Designing a minibinder for an actinomycete recombinase domain

A tryptophan on one of the target's helices is the most distinctive residue of this site, which also includes a patch of leucines and valines and a scattering of glutamates and arginines. The target was an Actinomycetes protein containing a resolvase/invertase-type recombinase catalytic domain, and the sequence used may be just one domain of it. All structures and binding effects here are model predictions, and experiments might show otherwise.

Target sequence: MRFAFYGRMSTSEFQDARTSRAWQRSVSEELVEGVGEVVVEFFDEGRSRRWSWWERPAASALLAAAESRDREFDAVVVGEYERAFYGDQFRDVVARLNAVDVQVWLPEAGGPVELDSPVHLALMTLLGAQAQREVARARHRVWRR

Starting binder, 78 residues: MTEKELEEKFKEEFRELRKLYRNFLSFELRKLRQGGEGSAEDAIKIVKEAARDFRQVAAAFKKQFRKRRRRRRRRRRR

In silico complex, binder last:
């Protein structure tokens, strides 16, 4: 199975090891090990998760590539939920990718997310709540430093 | 689908929900350690917040199952 890795970091995260491009890629490669390989990378630098996928250059390029006739990947993998999604973005983006037979893989789900699964929808509610608190914690740490 | 089969499906789905919760929590704690600055207070806060969120999500999940069971009982009796 062919995977497109998506990652993102804001300008405030540029020197944070836990948000590094290498870390996000490594987590993604571990998740898909034995099932497939990462064959292409889309990475947004200097973009907050609140920007829509159409406002993020690499995310919008990923959507266009997924919808192209000559698509070169079968699934998208991210290093964590918050790298890709905030607010209501998750449902819309996953639904759009699923409409062209592209799966979305999350480490928090341990594999592909299924929008018709009550279990996965319950998990996504938990991930959304956690992502909002993570934004607050990151601002607090920056002010302490 | 019989009422017994519905209950078995619910039990299986809830086991999967607990498994995904444990995976999520493990991953969150791994992220804290990778950052190199996680305090015991930060870890405790993450665990407490995740547990609270899971209790709310689990309660909502059980409520949806009870609704489906009540609707099927009404259809069967009518």
């Amino acid at each position: 199975m062919r995977f497109a890795f998506y990652g993102r970091m804001s300008t405030s995260e540029f020197q944070d090891a836990r948000t590094s491009r290498a870390w996000q890629r490594s987590v993604s490669e571990e998740l898909v090990e034995g099932v497939g390989e990462v064959v292409v990378e889309f990475f947004d630098e200097g973009r907050s998760r609140r920007w829509s996928w159409w406002e993020r250059p690499a995310a919008s390029a990923l959507l266009a590539a997924a919808e192209s006739r000559d698509r070169e990947f079968d699934a998208v993998v991210v290093g964590e939920y918050e790298r890709a999604f905030y607010g209501d973005q998750f449902r819309d983006v996953v639904a759009r990718l699923n409409a062209v037979d592209v799966q979305v893989w999350l480490p928090e789900a341990g594999g592909p997310v299924e929008l018709d699964s009550p279990v996965h929808l319950a998990l996504m509610t938990l991930l959304g709540a956690q992502a909002q608190r993570e934004v607050a914690r990151a601002r607090h740490r920056v002010w302490r430093r | 689908m019989t009422e017994k089969e519905l209950e078995e499906k619910f039990k299986e789905e809830f086991r999967e929900l607990r498994k995904l919760y444990r995976n999520f929590l493990s991953f969150e704690l791994r992220k804290l350690r990778q950052g190199g600055e996680g305090s015991a207070e930060d870890a405790i806060k993450i665990v407490k917040e995740a547990a609270r969120d899971f209790r709310q999500v689990a309660a909502a999940f059980k409520k949806q199952f009870r609704k489906r069971r009540r609707r099927r009982r009404r259809r069967r009796r009518r």

The binder met the target with two helices. Helix 1 ran from the target's V119, past L123 and E108, to W23, while helix 2 lay along the target helix bearing A122, L126 and R133. Every swap below was made in the binder, and each variant was built on the running best and compared with it.

(1) N23R improved predicted binding and became the running best. In helix 1, the asparagine had hydrogen-bonded to the target's backbone at P107 and E108, whereas the longer arginine lay against the target's G110. The binder's K31 gained a salt bridge to the target's E82, and its E28 was no longer close to the target's E108, though it lost a hydrogen bond to Q130. A positive residue probably suited this acidic neighborhood.

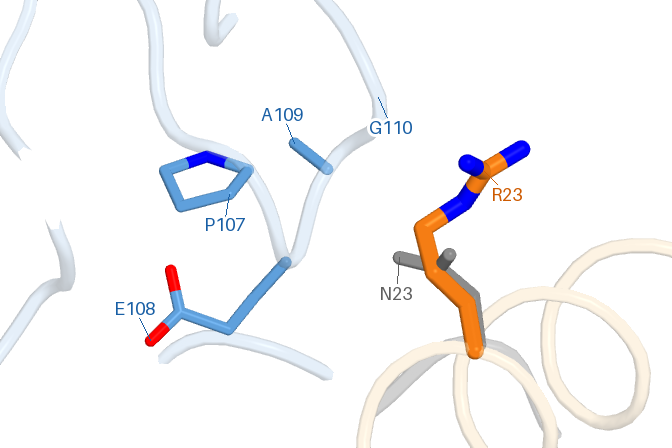
N23R beside the target's P107, E108 and G110, with the old side chain gray, the new one orange and target residues blue. Here and below, any dashes link polar atoms that lie close in one sampled model; the description keeps to bonds found in a majority of the models.

(2) F24L/E49D/V57T lowered predicted affinity and was dropped. The leucine still reached the target's L126, L127 and Q130, and the aspartate kept the salt bridges to R133 and R137. On helix 2, however, the binder's V57 had covered the target's A122, T125 and L126, and threonine retained only A122. Smaller or more polar side chains may have covered this greasy patch less well, but no swap was tested alone.

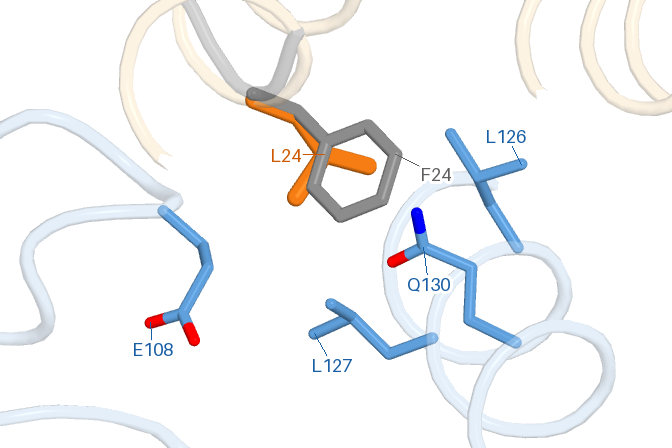
F24L among the target's E108, L126, L127 and Q130.

(3) With E49W/R52D, predicted affinity fell sharply, and the variant was discarded. The binder's E49 had paired with the target's R133 and R137, and its R52 had sat near R133. The variant could not be placed reliably, so its contacts were unknown. A bulky tryptophan may have been hard to accommodate beside those arginines.

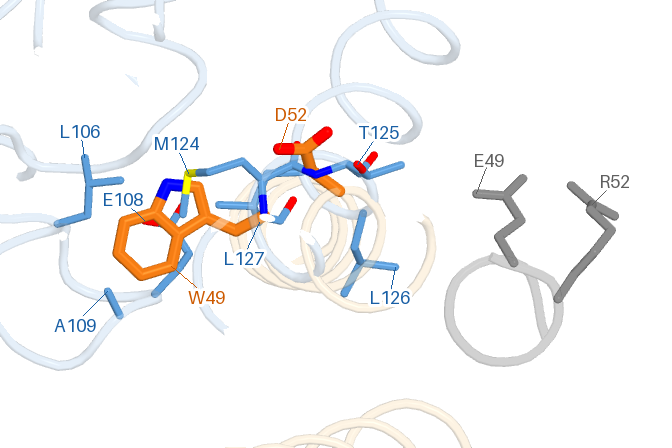
The E49W/R52D variant laid onto the earlier design's pose, with target residues including E108, T125, L126 and L127.

(4) Predicted affinity rose with E28K/A50V, and both swaps were carried forward. The binder's E28 had faced the like charges of the target's E80 and E134. Lysine formed a salt bridge with E134 instead, although it came near R137. On helix 2, alanine had only grazed the target's L126, and valine grazed Q130 as well. Turning repulsion into attraction was a plausible source of the gain, but the valine may have shared in it.

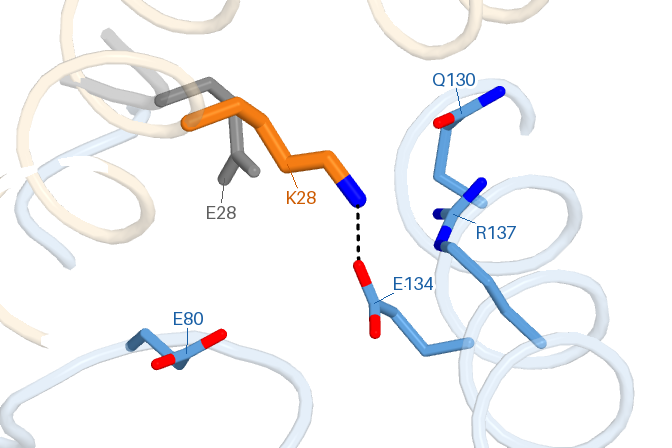
E28K with the target's E80, Q130, E134 and R137.

(5) Q34F was predicted to stabilize the complex and became the running best. Near the end of helix 1, glutamine had rested against the target's W23. Phenylalanine kept that contact and added the target's R18, while the binder's K31 also came to lie against W23. An aromatic ring probably offered the tryptophan a broader nonpolar surface than the amide had.

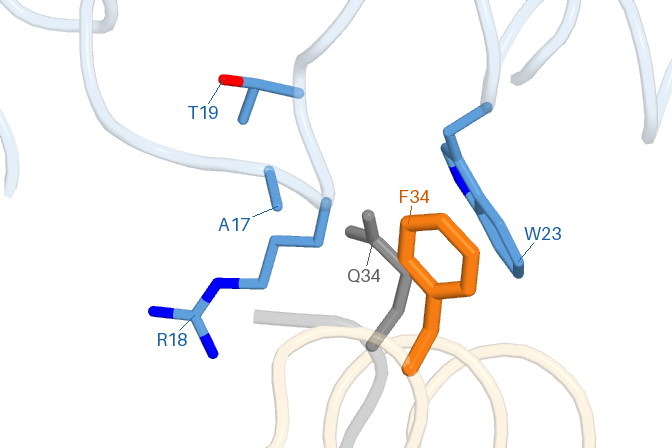
Q34F beside the target's R18, T19 and W23.

(6) E16D/D53H greatly reduced predicted binding and was not kept. The binder's E16 had lain against the target's V119. Its D53, on helix 2, had touched the target's A129, hydrogen-bonded to Q130 and formed a salt bridge with R133. No dependable complex emerged for the variant. Histidine, larger and mostly neutral, would be a poor substitute in that polar network, though shortening residue 16 may also have hurt.

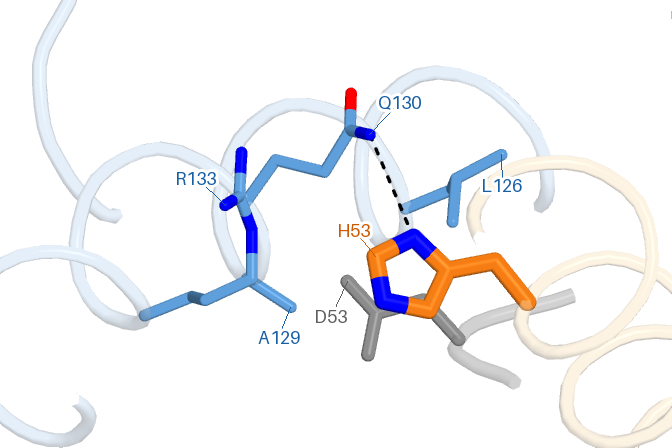
D53H with the target's L126, A129, Q130 and R133.

(7) For E16I/L20Y/K31I, predicted affinity was lower, and the running best stood. Isoleucine at 16 kept the contact with the target's V119. Tyrosine at 20 retained the leucine's partners on the target, A109 and L123, and added V119 and a hydrogen bond to H120. Isoleucine at 31, however, gave up the lysine's salt bridges to the target's E80 and E82 and its contact with W23. Those losses may have outweighed the new contacts, or the tyrosine may itself have fitted poorly.

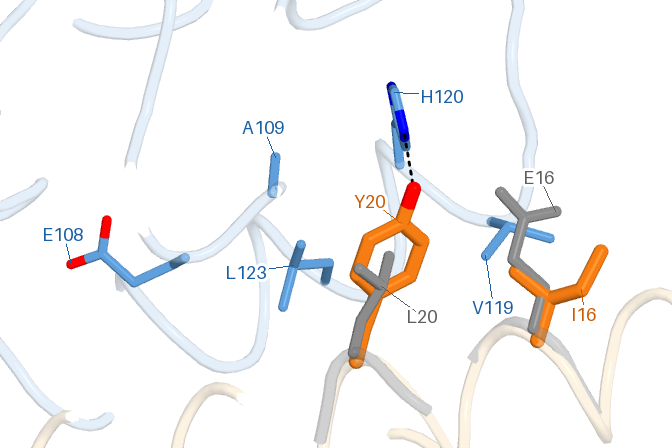
L20Y and E16I near the target's A109, V119, H120 and L123.

(8) L20Y/F61L was predicted to destabilize the complex severely and was set aside. The binder's L20 had sat against the target's A109 and L123, and its F61, on helix 2, had covered P118, V119 and A122. The variant's position on the target was uncertain. Since variant 7 had carried the same tyrosine and still docked, suspicion fell on the loss of the phenylalanine ring, or on the combination.

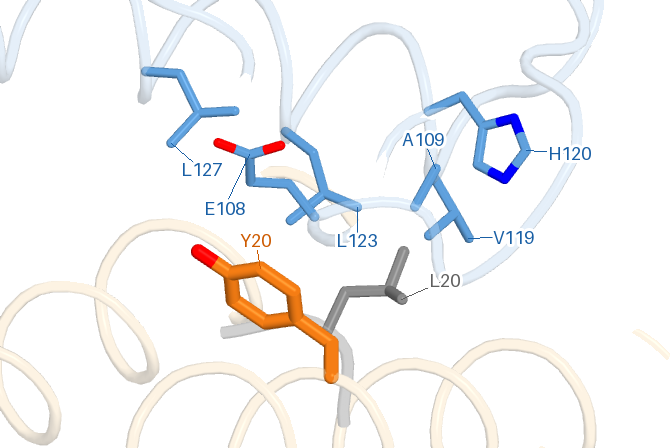
L20Y with the target's A109, V119, H120 and L123.

(9) R52E left predicted binding essentially unchanged and was not adopted. The arginine had been close to the target's R133, and glutamate replaced that repulsion with a salt bridge. An exposed ion pair may be worth little when it competes with water. The result also suggested that a negative charge at 52 did not by itself explain variant 3.

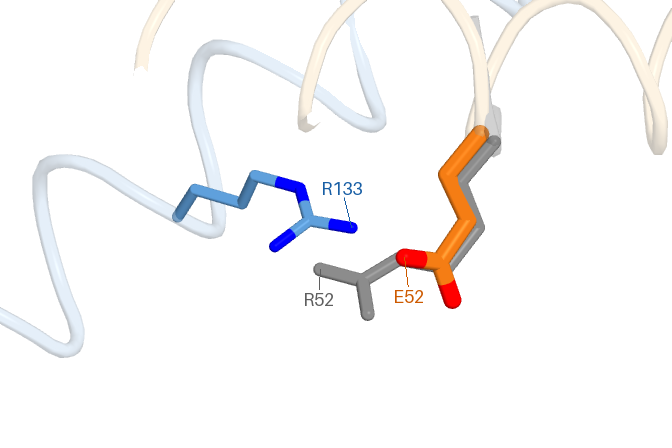
R52E beside the target's R133.

(10) Predicted affinity hardly moved with E37R, so the running best stayed. In the loop between the binder's helices, neither side chain held a lasting contact with the target, which probably explained why the charge mattered so little. The binder's F27 picked up a contact with the target's E108, to no evident benefit.

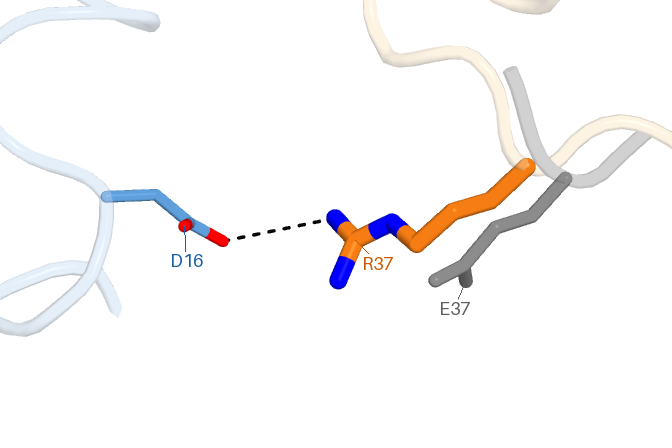
E37R with the target's D16.

(11) E13N/V50T caused a large drop in predicted affinity and was rejected. Asparagine, like the glutamate before it, touched the target's V119. Threonine lost the valine's light contacts with the target's L126 and Q130. The binder also lost hydrogen bonds from R23 to the target's P107 backbone and from K28 to Q130. A hydroxyl at 50 may have unsettled the packing, although these changes did not clearly account for so large a fall.

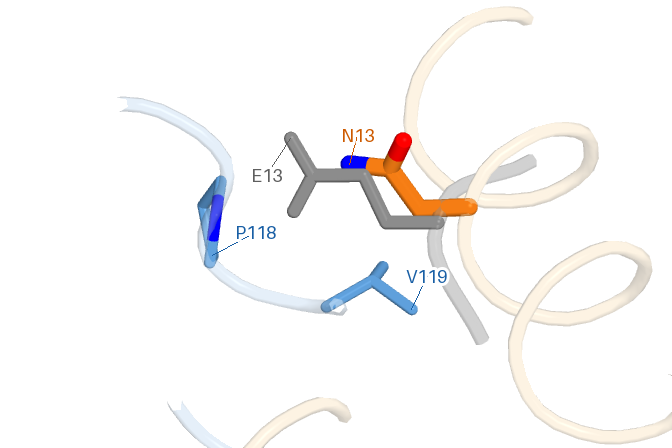
E13N beside the target's P118 and V119.

(12) With F34Y, predicted binding was about the same, and phenylalanine was retained. Tyrosine kept the contacts with the target's R18 and W23 and added A17. The ring that both residues share seemed to be what counted.

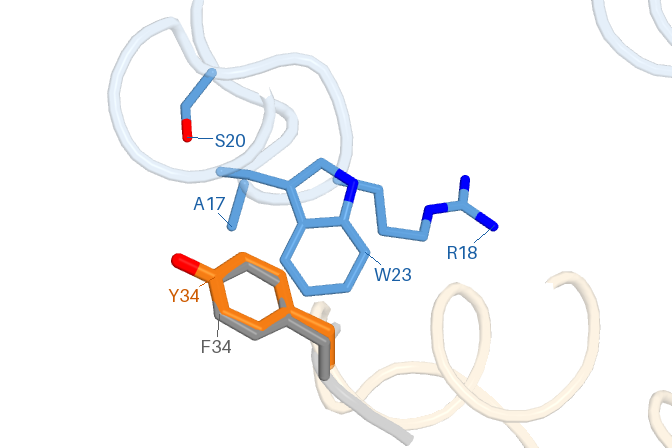
F34Y with the target's A17, R18 and W23.

(13) Predicted affinity was higher for F27L/E37R/E49S, which became the running best. The binder's F27 had touched the target's V27, E80 and P107, whereas leucine settled against P107 and E108. Serine at 49 gave up the glutamate's contact with the target's R133 and its salt bridge to R137, but added a hydrogen bond to Q130 alongside the existing backbone one. The binder's F34 also reached the target's A22. Residue 37 still had no stable partner and had been neutral alone, so a better fit at 27, at 49 or at both was the likelier cause.

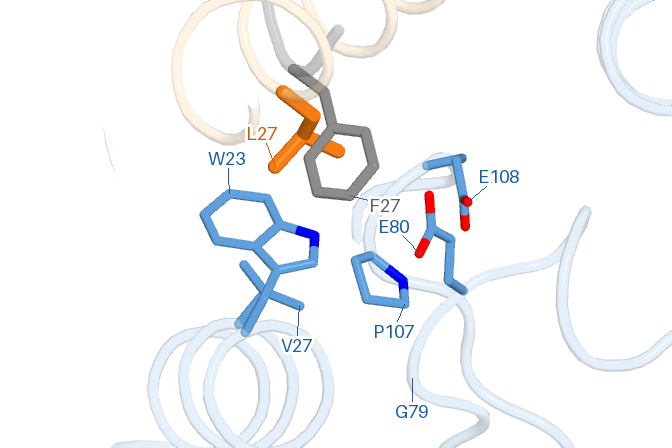
F27L among the target's V27, E80, P107 and E108.

(14) Y21E reduced predicted binding and was dropped. In helix 1, both tyrosine and glutamate only brushed the target's L126, and the binder's K28 moved away from the target's R137. The contacts did not explain the loss. A charge may have been unwelcome beside the leucine patch, or the ring may have supported the binder's own fold.

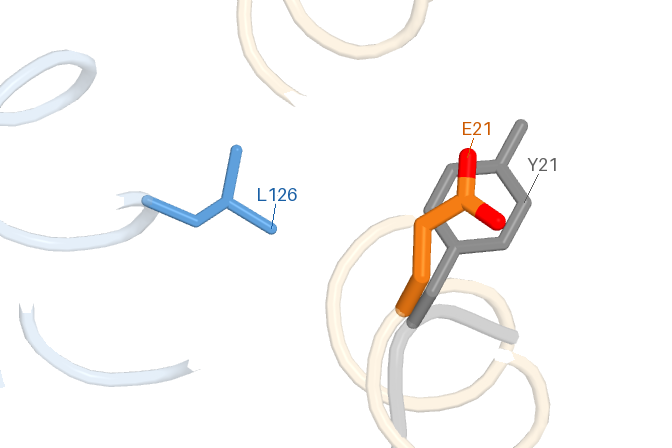
Y21E beside the target's L126.

(15) Predicted affinity fell steeply with E13F/E16W/K31D, and the variant was discarded. The binder's two glutamates had lain against the target's V119, and its K31 had paired with E80 and E82. The variant found no convincing placement. Aspartate at 31 would have faced those acids with a like charge, and two large rings may have crowded V119.

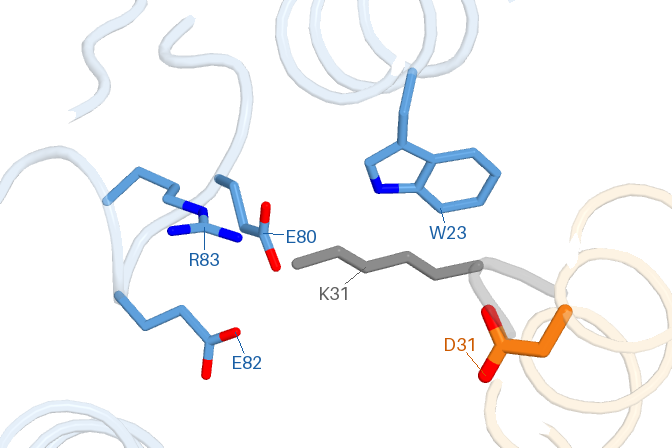
K31D, with the variant laid onto the earlier design's pose, near the target's W23, E80, E82 and R83.

(16) E13A made no real difference to predicted affinity and was not kept. Alanine only skimmed the target's V119, where glutamate had made fuller contact. That contact, at the rim of the site, apparently contributed little.

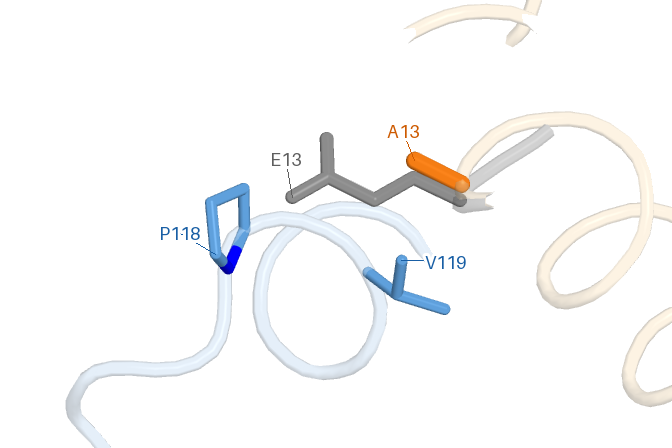
E13A beside the target's P118 and V119.

(17) F24W/F61H left predicted affinity far lower, and the running best stood. Tryptophan kept the target's L127 and Q130 but lost E108 and L126. Histidine merely grazed the target's A122, where phenylalanine had covered P118, V119 and A122. The binder's L17 also lost the target's A122, and S49 lost its backbone hydrogen bond to Q130. An oversized ring at 24 and a polar one at 61 may both have disturbed the hydrophobic center.

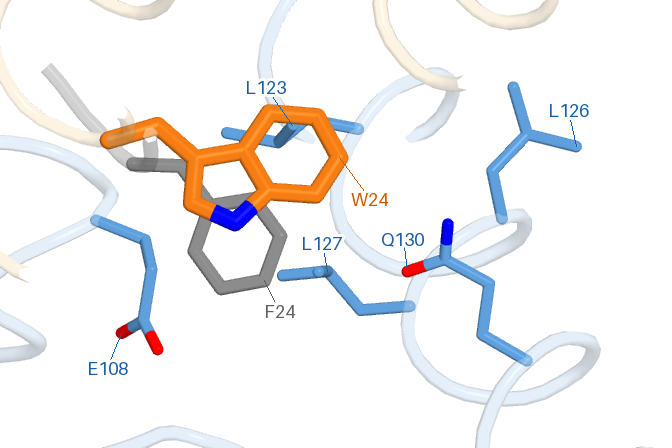
F24W among the target's E108, L126, L127 and Q130.

(18) Predicted binding was unchanged by G35E/K45E, and neither swap was adopted. Glutamate at 35 made fuller contact with the target's T19 than glycine had. At 45, lysine had lacked a steady partner, and glutamate only just reached the target's R137. Both contacts were probably too peripheral to matter.

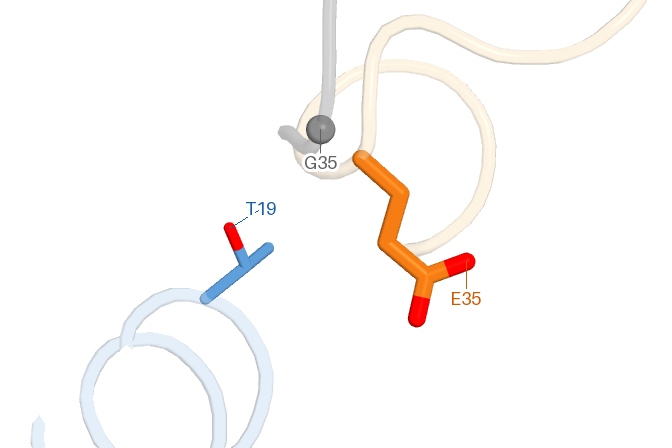
G35E beside the target's T19.

(19) E13Q held predicted affinity about level and was not taken up. Glutamine touched the target's V119 as glutamate had, and the binder's K28 drifted from the target's R137. With alanine also tolerated here, V50T became the stronger suspect in variant 11, though it was never tested alone.

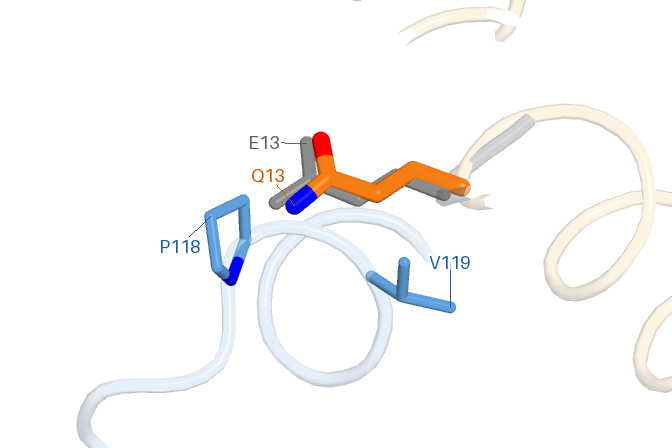
E13Q beside the target's P118 and V119.

The overall best was variant 13, carrying N23R/F27L/E28K/Q34F/E37R/E49S/A50V. Its predicted affinity was far higher than that of the starting binder, and its interface was modelled with confidence.

Final binder: MTEKELEEKFKEEFRELRKLYRRFLSLKLRKLRFGGRGSAEDAIKIVKSVARDFRQVAAAFKKQFRKRRRRRRRRRRR

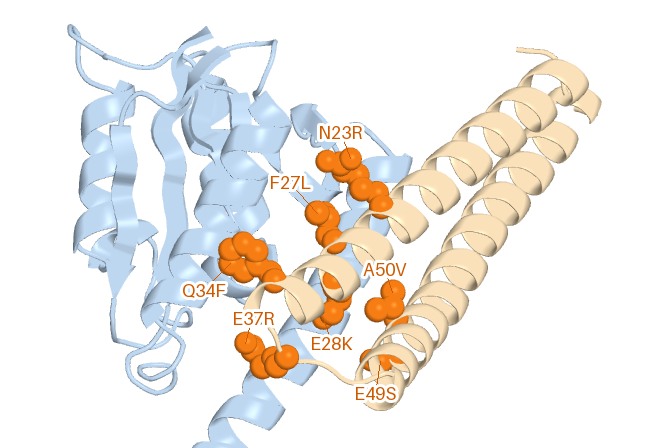
The final complex, with the target pale blue, the binder pale orange and side chains that differ from the start as orange spheres.

For this target, the predictions favored a nonpolar center, with the binder's L17, L20, F24, V57 and F61 covering the target's surface from P118 to L127. Along helix 1 they favored arginine at 23 near the target's G110, leucine at 27 against P107 and E108, lysine at 28 facing E134, lysine at 31 facing E80 and E82, and an aromatic ring at 34 against W23. On helix 2, they favored serine at 49, valine at 50 and aspartate at 53 around the target's Q130, with the aspartate also pairing with R133. Only the gains at 23 and 34 were isolated by single swaps.

Binder positions 13, 37 and 52 tolerated the single swaps tried, and 35 and 45 tolerated a joint change. The predictions disfavored glutamate at 21. With less certainty, because these swaps came in groups, they also argued against replacing F24 or F61, removing the positive charge at 31 or the negative one at 53, placing tyrosine at 20 or tryptophan at 49, and making 50 or 57 polar.